The target was a bacterial cytochrome c.

Target sequence: MRYLIPLSFLAVLACGDKDTADDSGDAEINAVLALSGDSTSGESIYSAQCASCHGASGEGGVGPALSDEVPEHGDAELLEYIIYGEDTMPAFGQSLSDQEIADVLAYLNATWG

Starting binder: QKAIELAERIIKGAALERGNAQGIRNIMLWFINLLRKEGLDDDAQEVQQISDEVDDAEQLATRFIDHAERVLEKLKAKAQ

Nothing here was measured: every structure and every outcome is a computed prediction.

## Mutant 1: position 26

The first swap was N to E at position 26, in the binder's second helix. N26 hydrogen-bonded to the backbone and side chain of target Q49 and rested against target F92. The mutant looked like a worse predicted binder than the starting design, which remained the template (the best design so far).

No reliable binding mode emerged. An amide can donate a hydrogen bond to a backbone carbonyl and a carboxylate cannot, so glutamate may have broken the link to Q49.

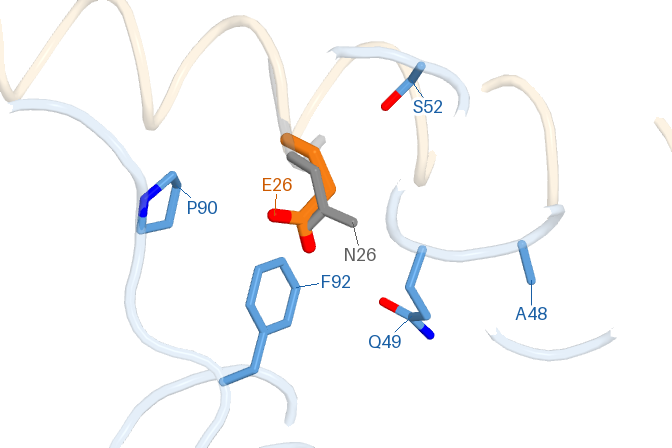
N to E at position 26 near target Q49, S52 and F92, with the old side chain gray, the new one orange and target residues blue. Dashes in these pictures mark polar contacts in a single prediction; the description keeps to bonds found in a majority of the models.

## Mutant 2: position 33

Next came N to I at position 33, also in helix 2, where asparagine touched target T88 and hydrogen-bonded to its backbone. What this swap did, basically, was boost predicted binding greatly, and the mutant became the template.

I33 gave up the hydrogen bond but lay against both T88 and P90 of the target. Helix 1 also engaged: binder L6 met target T88, and binder R9 hydrogen-bonded to the backbone of target G61 and V62. The gain may have owed as much to this seating of the binder as to the nonpolar side chain itself.

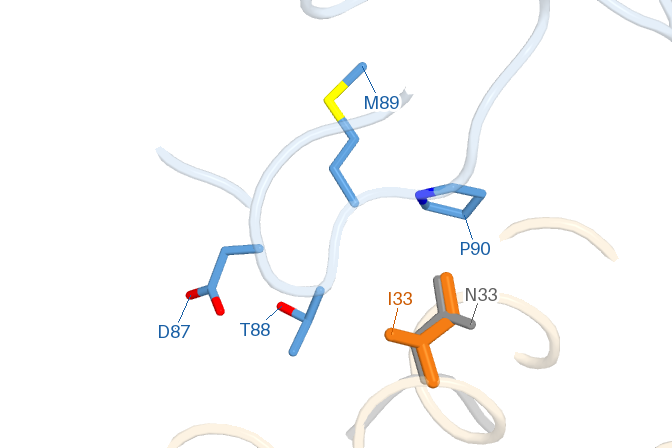
N to I at position 33, with target D87, T88, M89 and P90.

## Mutant 3: position 9

The swap of R to K at position 9 changed the helix 1 residue that bonded to the backbone of target G61 and V62. The mutant was predicted to bind far worse and was dropped.

It could not be placed on the target with confidence. Lysine kept the positive charge, which suggests that arginine's reach and spread of hydrogen-bond donors were what suited this loop.

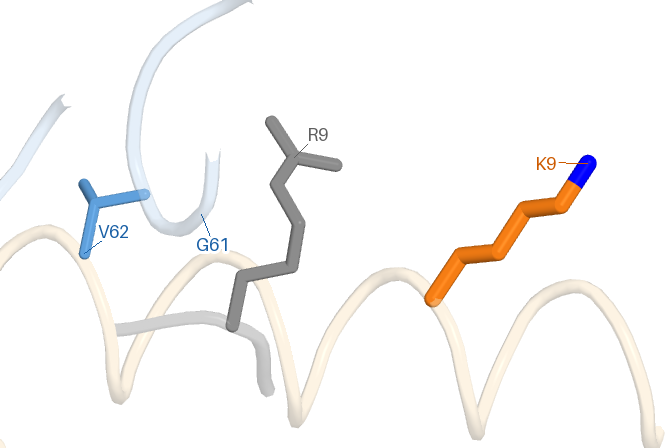
R to K at position 9, overlaid on the template's pose beside target G61 and V62.

## Mutant 4: positions 10, 22 and 34

This mutant combined I to L at position 10, Q to I at position 22 and L to A at position 34. Binder I10, in helix 1, contacted target V62; in helix 2, Q22 leaned on target Q49 and L34 grazed target T88. With these swaps, the complex was expected to be much less stable, so the template stayed.

The binding mode was uncertain. A changed shape against V62, a lost amide beside Q49 or a cavity near T88 could each have hurt, but none was tested alone.

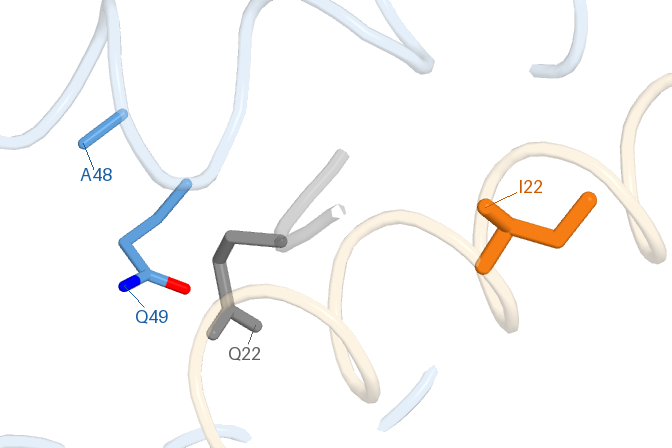
Q to I at position 22, overlaid on the template's pose beside target A48 and Q49.

## Mutant 5: position 29

Here the swap was L to Y at position 29, a helix 2 residue that sat against target P90. In the prediction, this looked like a far worse binder than the template and was set aside.

There was no trustworthy pose to inspect. Aromatic rings often stack well on proline, but tyrosine may have been too long or rigid for this spot.

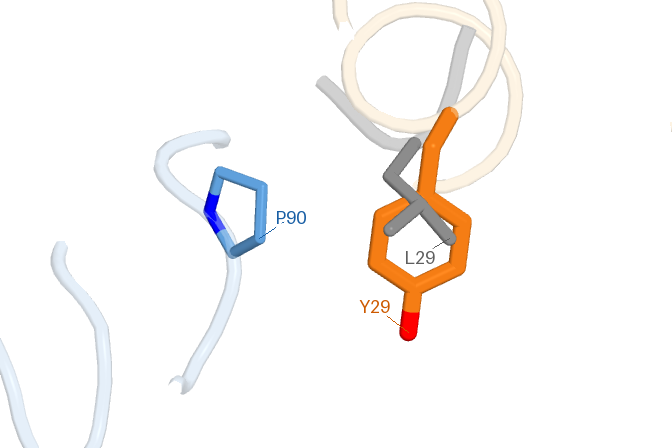
L to Y at position 29, with target P90.

## Mutant 6: position 34

Swapping L to F at position 34 enlarged a helix 2 side chain that only brushed target T88. Its effect was to cut predicted binding sharply, and leucine was kept.

The complex had no dependable arrangement. So faint a contact hardly explains the loss, though the ring might have disturbed the binder's own packing.

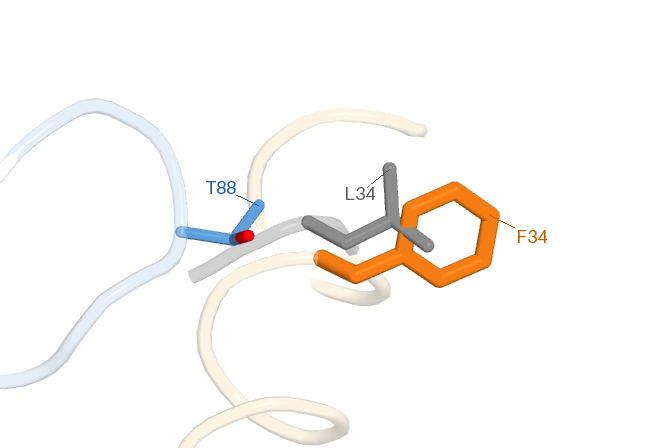
L to F at position 34, with target T88.

## Mutant 7: positions 6, 10 and 26

The swaps were L to I at position 6, I to K at position 10 and N to Y at position 26. Binder L6 touched target T88, I10 touched target V62, and N26 hydrogen-bonded to target Q49. As modelled, the mutant bound far worse, and none of its swaps was retained.

Its placement was unresolved. A charge against nonpolar V62 and a bulky ring replacing the amide at Q49 were both plausible causes, but the swaps could not be separated.

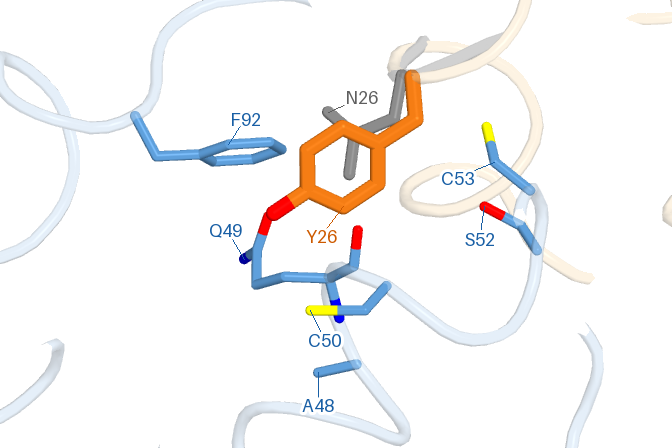
N to Y at position 26, overlaid on the template's pose near target Q49, S52 and F92.

## Mutant 8: position 9

This time the helix 1 arginine that bonded to the backbone of target G61 and V62 became aromatic: R to Y at position 9. Once the binder acquired this swap, the computed complex was far less stable, so R9 stayed.

No convincing pose was found. Tyrosine's hydroxyl, like lysine's amine, probably could not bridge the loop as a guanidinium group did.

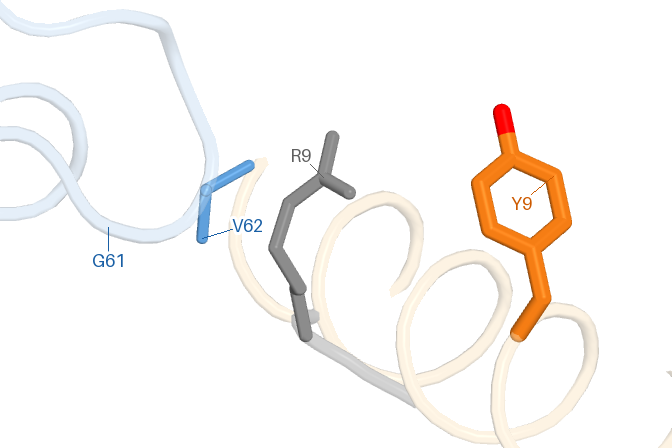
R to Y at position 9, overlaid on the template's pose beside target G61 and V62.

## Mutant 9: position 17

The next swap was E to N at position 17, where the helix 1 glutamate lay against target S52. The mutant looked like a better predicted binder and took over as the template.

N17 touched the same serine, so the contacts did not explain the gain. A shorter, neutral side chain may be cheaper to shield from water, and shedding a negative charge could help against this acidic target.

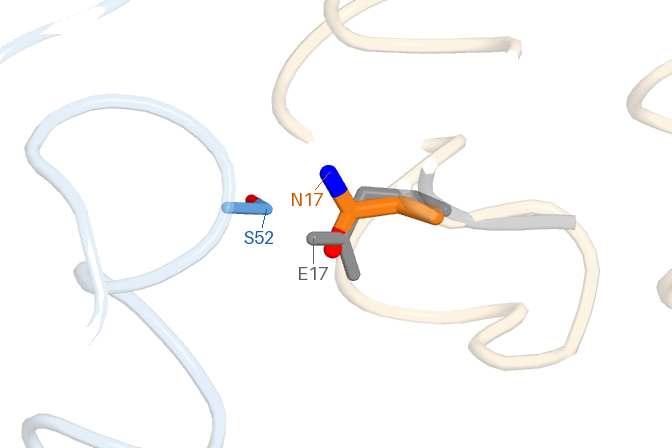
E to N at position 17, with target S52.

## Mutant 10: position 29

L to Y at position 29 was now tried on the template carrying N17, replacing the leucine that rested on target P90. What it did was reduce predicted binding steeply, and it was discarded.

Again the pose was unreliable. The same result in two backgrounds strengthened the inference that tyrosine fitted poorly beside P90.

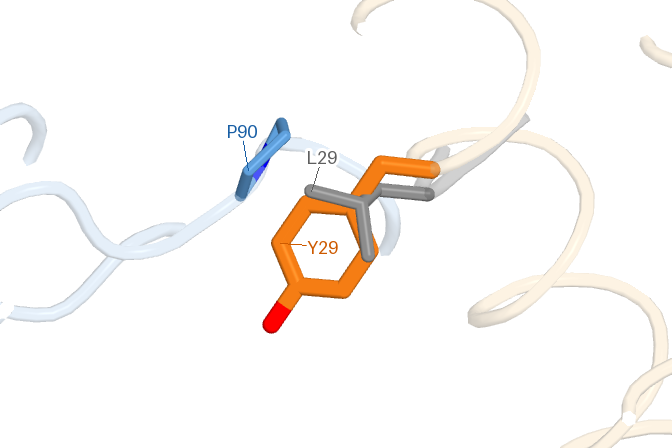
L to Y at position 29, shown beside target P90.

## Mutant 11: position 13

G to Q at position 13 added a side chain to helix 1 where glycine had only skimmed target V62. The mutant was predicted to bind far worse, so glycine remained.

Q13 reached target G61 and V62, and binder W30 gained a hydrogen bond to the backbone of target T88. These added contacts did not account for the loss. Perhaps glycine let the helix approach the loop in a way that glutamine hindered.

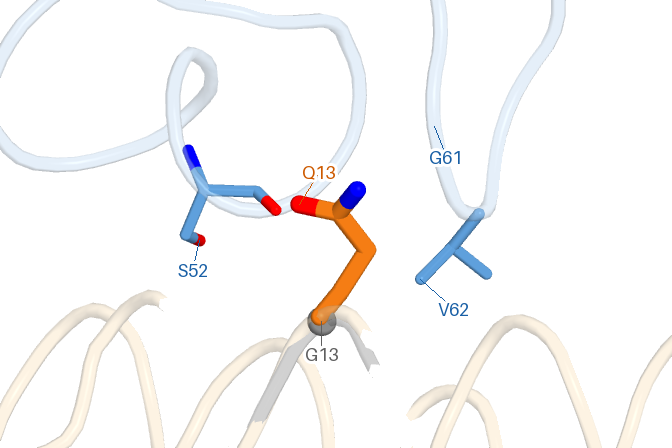
G to Q at position 13, with target S52, G61 and V62.

## Mutant 12: positions 13, 33 and 69

This mutant joined G to Q at position 13 with I to N at position 33 and E to Q at position 69. Binder G13 grazed target V62, I33 covered target T88 and P90, and E69, in helix 4, had no lasting target contact. With all three swaps, the complex was expected to be much less stable, and the template was unchanged.

No clear binding mode appeared. Q13 had been damaging alone and was the likeliest cause, so this said little about the other two swaps.

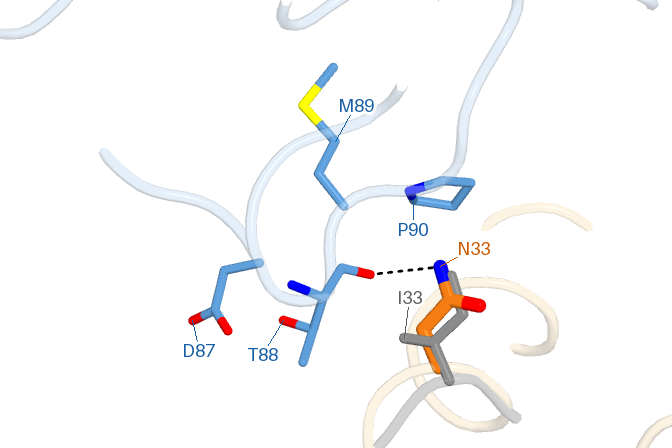
I to N at position 33, with target D87, T88, M89 and P90.

## Mutant 13: position 9

R to G at position 9 removed the side chain that lay on target G61 and bonded to the backbone there and at V62. Basically, this lowered predicted binding a great deal, and it was not kept.

The binder could not be positioned reliably. With lysine, tyrosine and glycine all faring badly, arginine's hold on the loop seemed central.

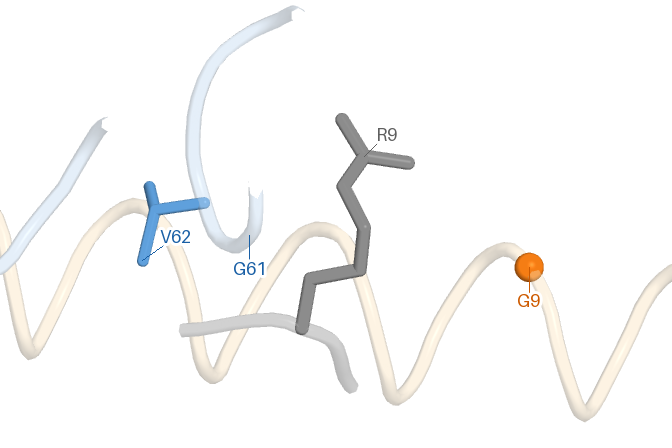
R to G at position 9, overlaid on the template's pose beside target G61 and V62.

## Mutant 14: position 57

A to S at position 57 changed a helix 4 residue with no regular target contact. The mutant was predicted to bind about as well as the template, which was retained.

S57 also stayed off the interface, probably why it mattered little. Binder W30 picked up a hydrogen bond to the backbone of target T88, without evident benefit.

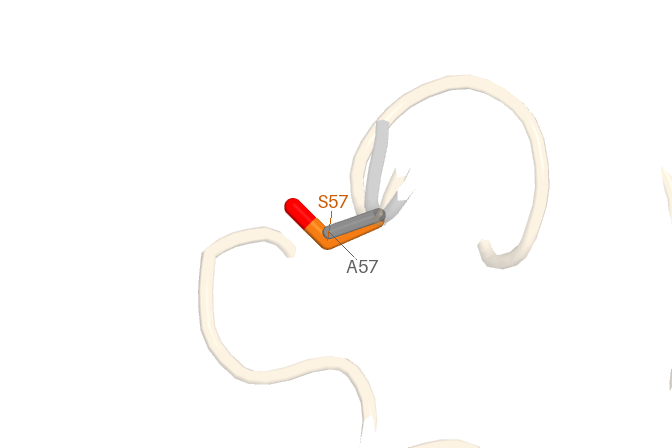
A to S at position 57, with no target residue near enough to draw.

## Mutant 15: positions 33, 40 and 51

The swaps were I to N at position 33, L to F at position 40 and S to D at position 51. Binder I33 lay on target T88 and P90, while L40, in a loop, and S51, in helix 3, had no persistent target contact. With these swaps, the complex was expected to be more stable, and the mutant became the template.

N33 touched target T88 and regained the hydrogen bond to its backbone, while binder L6 and K37 lost contact with T88. Neither F40 nor D51 settled against the target. They might have adjusted the binder's fold, but the contacts left the gain unexplained and no single swap could be credited.

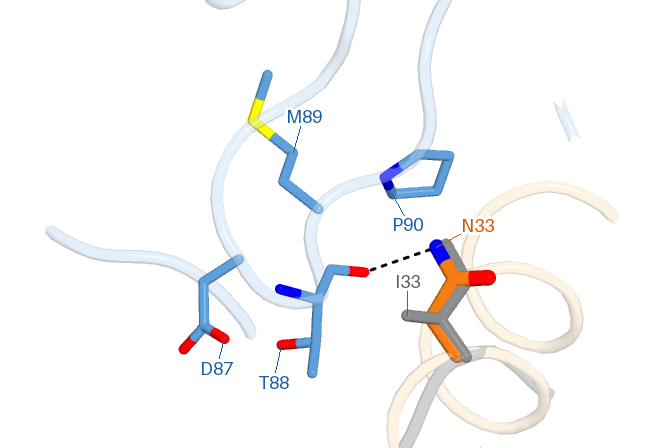
I to N at position 33, beside target D87, T88, M89 and P90.

## Mutant 16: position 20

N to R at position 20 altered a binder loop residue that made no consistent target contact. This looked like a far worse predicted binder than the template and was dropped.

With no credible pose, contacts offered no explanation. Asparagine often suits tight turns, so the swap may have upset the connection between helices 1 and 2.

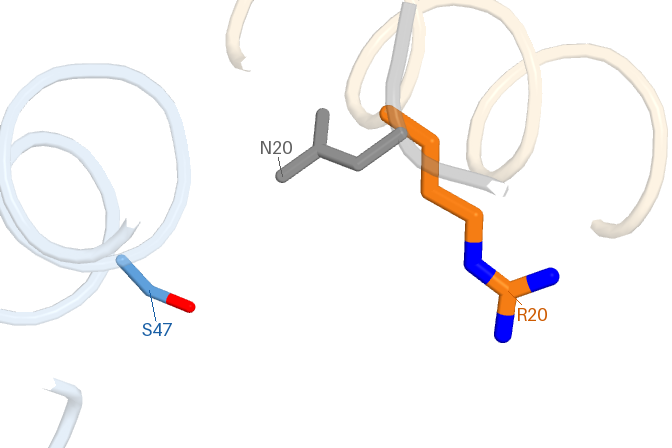
N to R at position 20, with target S47.

## What the predictions favored

The best design was mutant 15: QKAIELAERIIKGAALNRGNAQGIRNIMLWFINLLRKEGFDDDAQEVQQIDDEVDDAEQLATRFIDHAERVLEKLKAKAQ

It was predicted to bind far better than the start, with a confidently modelled interface. It carried E to N at position 17, L to F at position 40 and S to D at position 51, while position 33 had returned to asparagine.

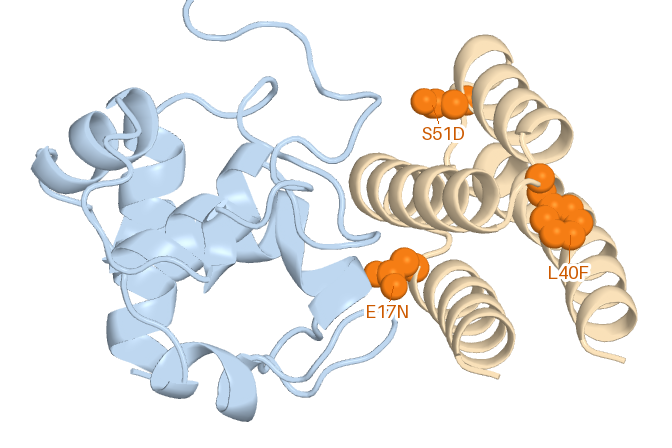
The final complex, with the target pale blue, the binder pale orange and side chains that differ from the start as orange spheres.

The predictions favored a nonpolar center ringed by hydrogen bonds to the target's backbone. Binder W30 spanned target C53, V62, G63 and T88 to P90, flanked by binder L6 and I10 on V62 and binder L29 on P90. Binder G23 and I27 met target S52, and binder K37 formed a salt bridge with target D87. W30, G23, I27 and K37 were never swapped, so their roles rested on the modelled structure alone.

Among the binder positions tested, the predictions favored arginine at 9 for the target's G61 and V62 backbone, asparagine at 26 for target Q49, and neutral asparagine over glutamate at 17. Position 33 worked with isoleucine or asparagine, depending on the background. The changes to avoid were replacing R9, adding glutamine's bulk at 13, and introducing arginine at 20, glutamate at 26, tyrosine at 29 or phenylalanine at 34.